How does a small binding domain hold a surface that is greasy in the middle and charged around the rim? That is the problem posed by this VapC family toxin from Brevundimonas, the toxin half of a type II toxin-antitoxin system. Aromatic and aliphatic side chains form a patch that wants to be covered by something equally oily, while arginines nearby reward negative charge and penalize positive charge. The binder is a nanobody, which reaches its target mainly through three loops. The structures below are modelled, and every statement about binding comes from computation, not from an experiment.

Both chains are numbered sequentially from their first residue.

Target sequence: MFYLDASIIVASVIREARTADVQDWWEAQRSDITFSAWTLTESISALSLRLRNGSITAAEKQNAVGFIRRIPNSYQRVPISEAHFLTAMRYTDQHELGLRAGDALHVAIAADFQHVVVTLDKKMADAANRLGVQVLLL

Starting nanobody, the first reference: QVQLVEYGGGSVQAGGYLRLSCVASGSISSFDFMGWYRQAPGKERELVASITSGGSTDYADSVKGRFTISRDNAKNTVYLQMNSLKPEDTAVYYCAAYRFGRIADPYWGQGTQVTVSS

Predicted structure:
Amino acid sequence: MFYLDASIIVASVIREARTADVQDWWEAQRSDITFSAWTLTESISALSLRLRNGSITAAEKQNAVGFIRRIPNSYQRVPISEAHFLTAMRYTDQHELGLRAGDALHVAIAADFQHVVVTLDKKMADAANRLGVQVLLL
Amino acid sequence: QVQLVEYGGGSVQAGGYLRLSCVASGSISSFDFMGWYRQAPGKERELVASITSGGSTDYADSVKGRFTISRDNAKNTVYLQMNSLKPEDTAVYYCAAYRFGRIADPYWGQGTQVTVSS
Repeated sequence: MFYLDASIIVASVIREARTADVQDWWEAQRSDITFSAWTLTESISALSLRLRNGSITAAEKQNAVGFIRRIPNSYQRVPISEAHFLTAMRYTDQHELGLRAGDALHVAIAADFQHVVVTLDKKMADAANRLGVQVLLL
Repeated sequence: QVQLVEYGGGSVQAGGYLRLSCVASGSISSFDFMGWYRQAPGKERELVASITSGGSTDYADSVKGRFTISRDNAKNTVYLQMNSLKPEDTAVYYCAAYRFGRIADPYWGQGTQVTVSS
């Protein structure tokens, strides 16, 4: 199972430099994809940032958010627990990793379900690898 | 690739109705979303209505209560029933088909003109 972070979702719903590569990978792996409520929350937050900095229009953001809110039931969501937050605390406490809190939570969730973290973020991928969590950098 | 063709556009008086059809050359059950967009002269293309493979619908505020999207998988067709039409609904209407994971790059039809006169 592939656990998607927000960078993968955002690249699929708006056009960015890596959109084509993410879309092709996603279609090839379609039956093995999962994510969490945290993935969706962070994706919407990232779209709001892109609107504030002028990278997308209000119409583009509204369209993307509408699709994120109605993800097909064919995709599985992994549940989030307090244990995931406690694991994320331990990860982000390791200052040499440079792992931000939001990314640490993704890695903690994926680790619990033994899923492969999928991301466009090299720093997140390097940190996950150092933690012994399976990761795919696209 | 799937081709999408829109039918049912035309001219109508305000308060009238039209029904648009979007016929796909292949199975629409392979798409996670189908939708209708419109573009008036000098305006950006905007979402009017969308429907998921599971039947969940969403509408722009400007058309809620007046427009209804539906799908018929056996006919590979998506419909837009447009009631209580207003001059502001005048636009080219486009059908779109989406797979989740490829939302930024949907399949589009060529569009059909809808004109609503006072």

What happens with threonine in place of Asp58 in the second loop and asparagine in place of Phe100 in the third? Asp58 only grazes the target's Arg70, but Phe100 lies against the target's Trp26, Phe67, Ile71, Pro72 and Tyr75, and its backbone hydrogen-bonds to Tyr75. The variant is predicted to impair binding, by a clear margin, so the reference stands. Thr58 does gain a hydrogen bond to Arg70, while Asn100 shifts to Trp26 and Glu27. Small, polar asparagine is probably a poor substitute for an aromatic ring on an oily patch.

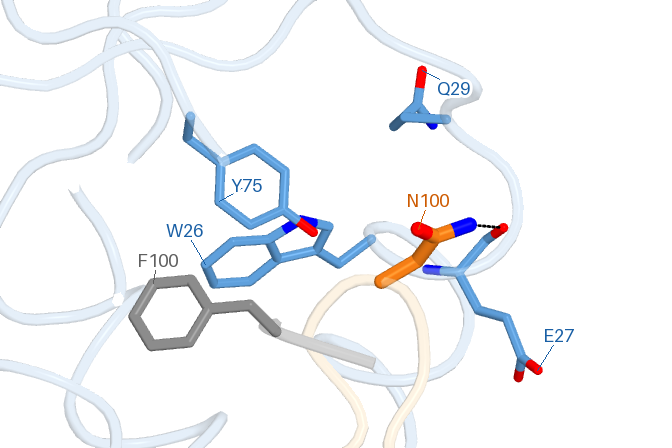
Asparagine in place of Phe100, with the target's Trp26, Glu27, Gln29 and Tyr75; the old side chain is gray, the new one orange and the target's residues blue. These views use one predicted model apiece and draw its polar contacts as dashes; the description keeps to bonds found in a majority of the models.

What do larger side chains do at the tip of the third loop, with tryptophan in place of Arg99 and glutamine in place of Gly101? Arg99 just brushes the target's Glu27 and Arg30, and Gly101 has only glancing contact with Ser12, Gln23 and Trp26. This variant comes out far ahead in the prediction, and both swaps enter the reference. Trp99 now lies on Arg30, and Gln101 covers Gln23, Trp26 and Glu27. One likely factor is that a neutral ring replaces a positive charge beside the target's arginine.

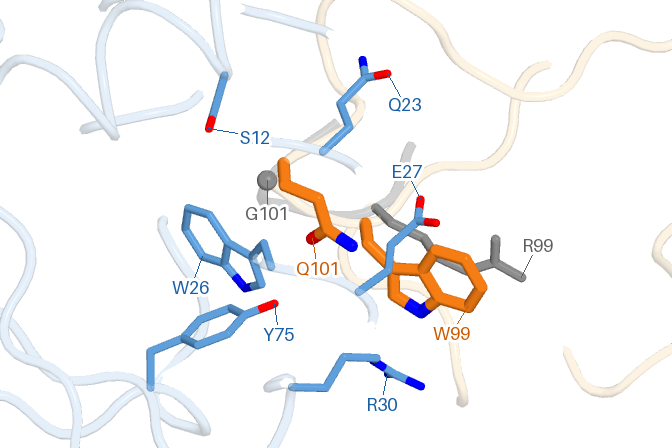
Tryptophan in place of Arg99 and glutamine in place of Gly101, near the target's Ser12, Gln23, Trp26, Glu27, Arg30 and Tyr75.

Can the second loop be retuned around the target's Arg70, with serine in place of Thr52 and proline in place of Ser56, alongside lysine in place of Arg102 in the third loop? Thr52 rests on Arg70 and Ser56 scarcely meets it; Arg102 covers the target's Gln23 and forms a salt bridge with Glu27. The predicted effect is positive, and all three swaps are kept. Ser52's side chain now hydrogen-bonds to Arg70's backbone, and Pro56 both contacts Arg70 and bonds to it through its own backbone. Lys102 keeps Gln23 but not the salt bridge, so the firmer hold on Arg70 may be what compensates.

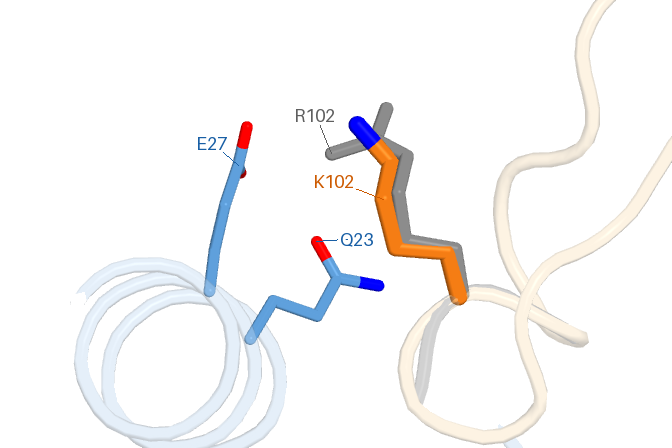
Lysine in place of Arg102, beside the target's Gln23 and Glu27.

How much do polar and charged contacts matter? The next variant puts lysine in place of Asp32 in the first loop, alanine in place of Ser52 and glycine in place of Asp105 in the third loop. Asp32 touches the target's Pro72 and hydrogen-bonds to Tyr75, Ser52 holds Arg70's backbone, and Asp105 pairs with Arg15. The variant is predicted to destabilize the complex severely, and the reference is unchanged. The model no longer settles on a trustworthy placement, so there are no new contacts to read. Losing negative charge near the target's arginines is a plausible cause, though the three swaps can't be separated.

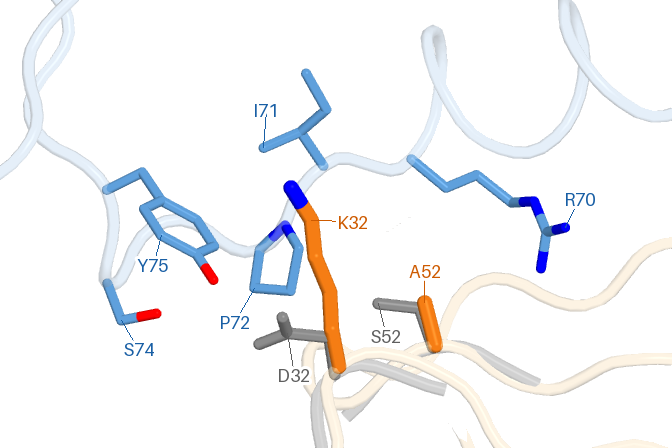
Lysine in place of Asp32 and alanine in place of Ser52, laid onto the earlier pose with the target's Arg70, Ile71, Pro72, Ser74 and Tyr75.

What if threonine replaces Ser52, arginine replaces Pro56 and methionine replaces Ile103? The first two positions face the target's Arg70, while Ile103, in the third loop, sits on Val13 and Phe67. The variant falls far behind in the prediction and is dropped, again without a dependable pose. Arginine facing arginine invites repulsion, which may contribute; threonine at 52 was already present in the starting design, so it is a less obvious suspect.

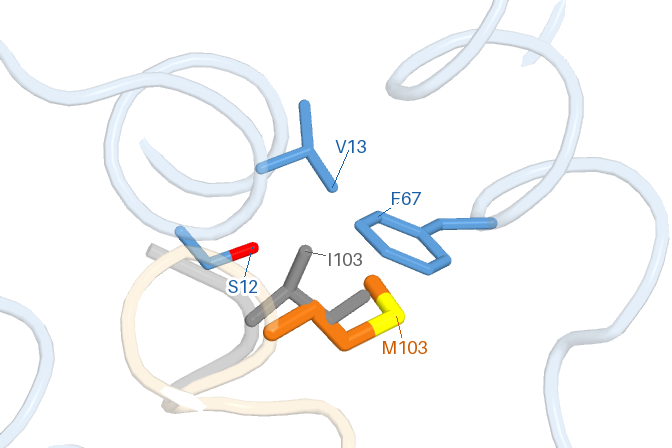
Methionine in place of Ile103, near the target's Ser12, Val13 and Phe67.

Would more aliphatic surface help, with isoleucine in place of Ser53, valine in place of Tyr98 and valine in place of Lys102? Ser53 barely meets the target's Pro72, Tyr98 lies on Phe67, and Lys102 lies along Gln23. Binding is predicted to be strongly impaired, so nothing carries over. No reliable interface emerges to inspect. Valine offers Phe67 no aromatic ring, one possible reason among three simultaneous changes.

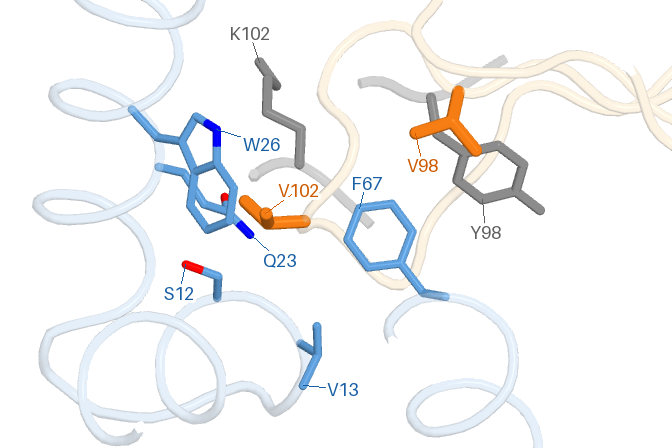
Valine in place of Tyr98 and valine in place of Lys102, with the target's Ser12, Val13, Gln23, Trp26 and Phe67.

Does asparagine at position 100 fare differently in the improved reference, this time with glutamate in place of Asp32? Phe100 now reaches the target's Ile9, Ser12, Val13, Trp26, Phe67, Ile68, Ile71 and Tyr75, while Asp32 touches Pro72 and Tyr75. The predicted effect is strongly negative, and the reference holds. The binder's position becomes uncertain. Glutamate keeps the charge of aspartate, so the polar residue in Phe100's oily surroundings is the likelier problem, though not a proven one.

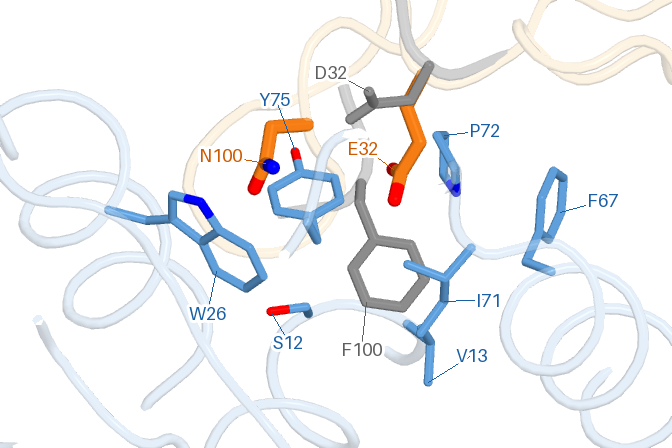
Asparagine in place of Phe100 and glutamate in place of Asp32, laid onto the earlier pose with the target's Ser12, Val13, Trp26, Phe67, Ile71, Pro72 and Tyr75.

If an aromatic ring suits position 100, is a bigger one better? This variant has tryptophan in place of Phe100 and serine in place of Tyr59, a second-loop residue that only skims the target's Gln62. It ranks far behind the reference in the prediction and is set aside, with no pose firm enough to interpret. Phe100 is already closely surrounded, so tryptophan's extra bulk may not fit, but the contacts cannot confirm that.

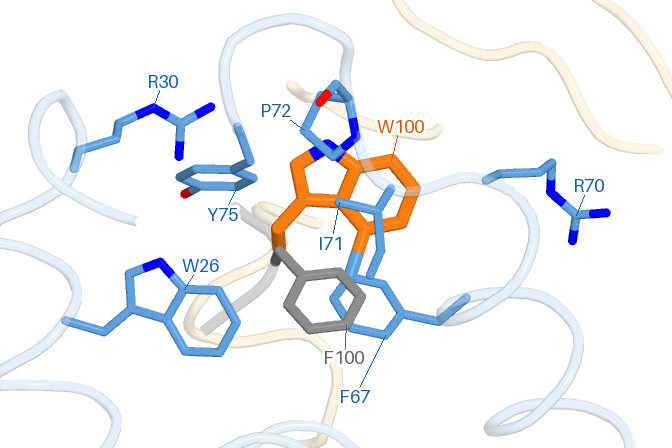
Tryptophan in place of Phe100, with the target's Trp26, Arg30, Phe67, Arg70, Ile71, Pro72 and Tyr75.

What does leucine in place of Gln101 do, together with asparagine in place of Tyr107? Gln101 rests on the target's Gln23 and Trp26; Tyr107, at the far end of the third loop, has no steady contact. The variant is predicted to improve binding, and both swaps join the reference. Leu101 now meets Leu4, Trp26 and Ile33, while Lys102 touches Trp26 and regains its salt bridge with Glu27. An oily side chain among oily neighbors is a sensible explanation; Asn107 still touches nothing, so its share is unknown.

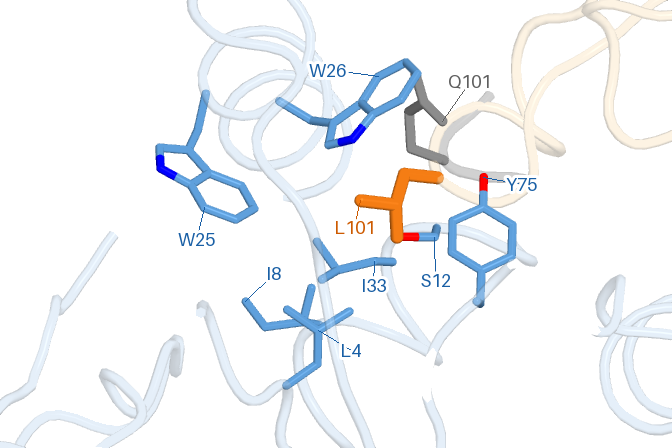
Leucine in place of Gln101, near the target's Leu4, Ile8, Ser12, Trp25, Trp26, Ile33 and Tyr75.

How does the interface respond to leucine in place of Phe33 in the first loop and glycine in place of Phe100? Phe33 covers the target's Phe67, Arg70 and Pro72, while Phe100 fills in against Ile9, Val13, Ile68, Ile71 and Tyr75. The complex is predicted to be greatly destabilized, leaving the reference as it was. Leu33 keeps only Phe67, and Gly100 retains just a backbone hydrogen bond to Tyr75. A new salt bridge from Asp58 to Arg70 does not make up for it, probably because so much oily contact disappears.

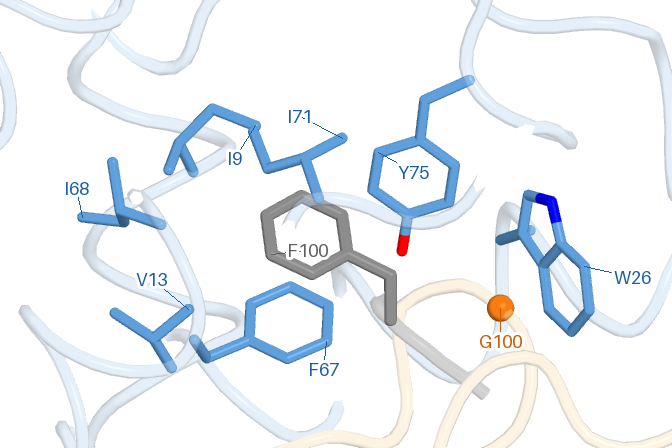
Glycine in place of Phe100, with the target's Ile9, Val13, Trp26, Phe67, Ile68, Ile71 and Tyr75.

Could side chains that are oily but not aromatic serve instead, with isoleucine in place of Phe33 and methionine in place of Phe100? The same two surfaces are at stake. This variant also comes out far behind in the prediction, and neither swap is adopted. Ile33 holds only the target's Phe67, and Met100 moves to Phe35, Ile71 and Tyr75. Greasiness alone seems insufficient here; the shape and aromaticity of phenylalanine may matter too.

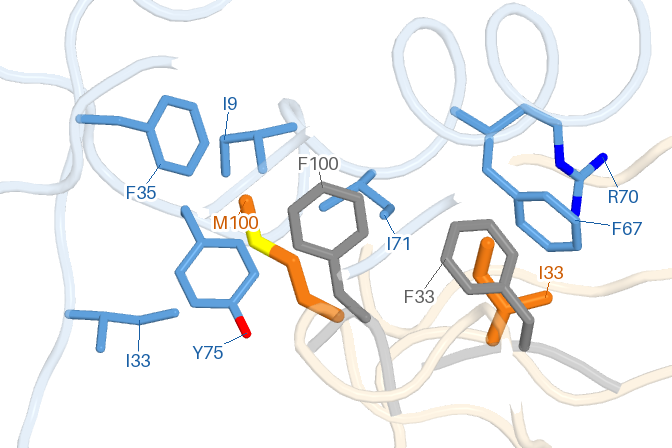
Methionine in place of Phe100 and isoleucine in place of Phe33, with the target's Ile9, Ile33, Phe35, Phe67, Arg70, Ile71 and Tyr75.

What follows from leucine in place of Phe33 combined with proline in place of Ile103? Ile103 sits on the target's Val13 and Phe67, and its backbone pairs with that of Ser12. Binding is predicted to be much impaired, the reference remains, and the pose is not credible enough to show what replaces those contacts. Proline's backbone has fewer options for hydrogen bonding, which may disturb the pairing with Ser12, but Leu33 could share the blame.

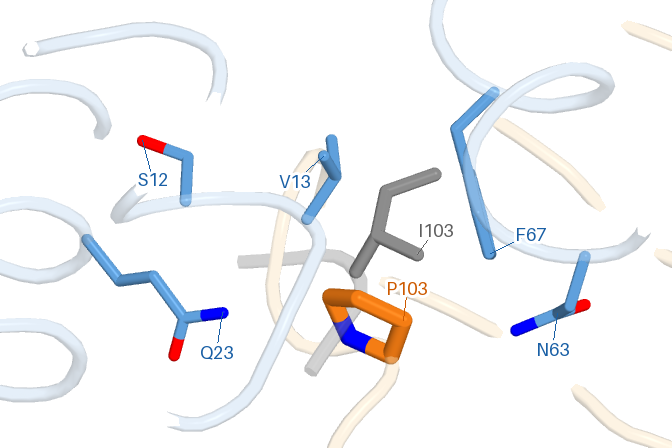
Proline in place of Ile103, near the target's Ser12, Val13, Gln23, Asn63 and Phe67.

Is a negative charge tolerated where Tyr98 lies on the target's Phe67? Here aspartate takes the place of Tyr98, and valine the place of Thr57, which merely brushes Arg70. The variant comes out behind in the prediction, plainly though not drastically, and is not kept. Asp98 has no lasting contact, Val57 still only brushes Arg70, and the backbones of Ser50 and Pro56 lose their hydrogen bonds to that arginine. A small charged group is likely a poor partner for Phe67.

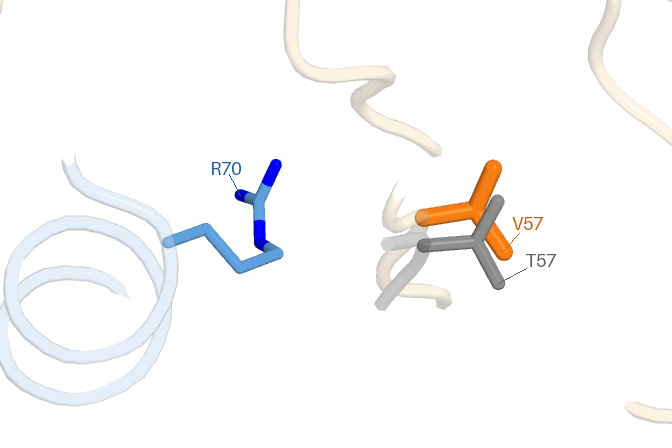
Valine in place of Thr57, beside the target's Arg70.

Can new bulk in the third loop offset losses elsewhere, with phenylalanine in place of Ala104, threonine in place of Asp105 and alanine in place of Phe33? Ala104 lies on the target's Ile14 and Arg15 and bonds through its backbone to Ser12 and Arg15; Asp105 forms a salt bridge with Arg15. The predicted effect is heavily negative, and the reference survives. Phe104 does reach Val13, Ile14, Arg15 and Thr19, but Ala33 touches nothing steadily and Thr105 only grazes Gln23. The missing aromatic contact and charge pair probably outweigh the gain.

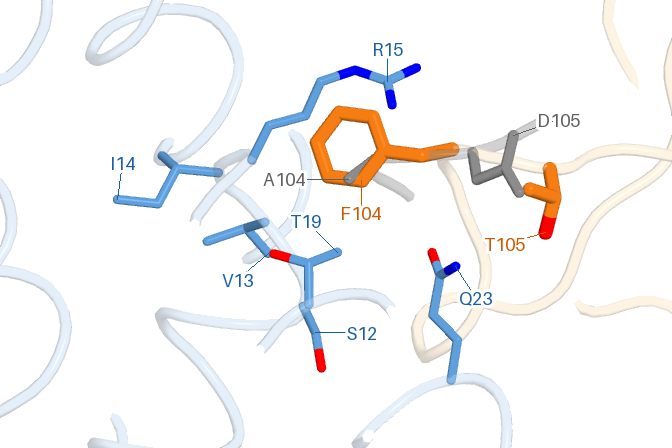
Phenylalanine in place of Ala104 and threonine in place of Asp105, with the target's Ser12, Val13, Ile14, Arg15, Thr19 and Gln23.

And what of glutamate in place of Leu101, with serine in place of Asp58? Leu101 nestles against the target's Leu4, Trp26 and Ile33, and Asp58 lies on Arg70. This variant is predicted to impair binding severely, so the reference keeps both residues. The model gives no reliable pose. Putting a charge among oily residues is the simplest explanation, although losing Asp58's charge near Arg70 may add to it.

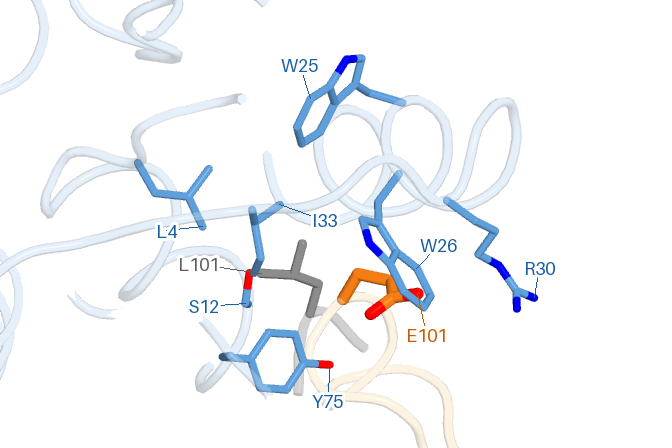
Glutamate in place of Leu101, laid onto the earlier pose with the target's Leu4, Ser12, Trp25, Trp26, Arg30, Ile33 and Tyr75.

The best design overall is therefore the reference that gained Leu101 and Asn107, which also carries Ser52, Pro56, Trp99 and Lys102. It is predicted to bind far better than the starting nanobody, with a confident modelled interface.

Final design: QVQLVEYGGGSVQAGGYLRLSCVASGSISSFDFMGWYRQAPGKERELVASISSGGPTDYADSVKGRFTISRDNAKNTVYLQMNSLKPEDTAVYYCAAYWFLKIADPNWGQGTQVTVSS

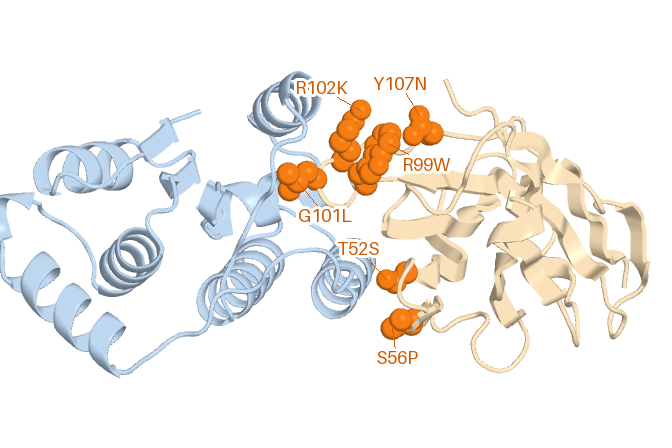
The whole final complex, with the target pale blue, the binder pale orange and the side chains that differ from the start shown as orange spheres.

What does this target want from a binder? The predictions favor an oily, largely aromatic core: phenylalanine at 33 and 100, tyrosine at 98, isoleucine at 103 and leucine at 101. At 100, asparagine, glycine, methionine and tryptophan all rank behind phenylalanine, though always with a companion swap. At 101, leucine does better than glutamine in company with Asn107, and glutamate appears in a losing pair.

Around that core, charge should complement the target. Aspartate at 105 suits Arg15, and aspartates at 32 and 58 sit well near Tyr75 and Arg70. Lysine at 102 can pair with Glu27, as arginine did before it. Serine at 52 and proline at 56 belong to the favored hold on Arg70, and tryptophan at 99 covers Trp26 and Arg30.

The predictions advise against polar or charged residues in the oily core, against arginine at 56 facing Arg70, and against trimming the phenylalanines. Since every variant combines swaps, these are leanings for single positions, not isolated proofs.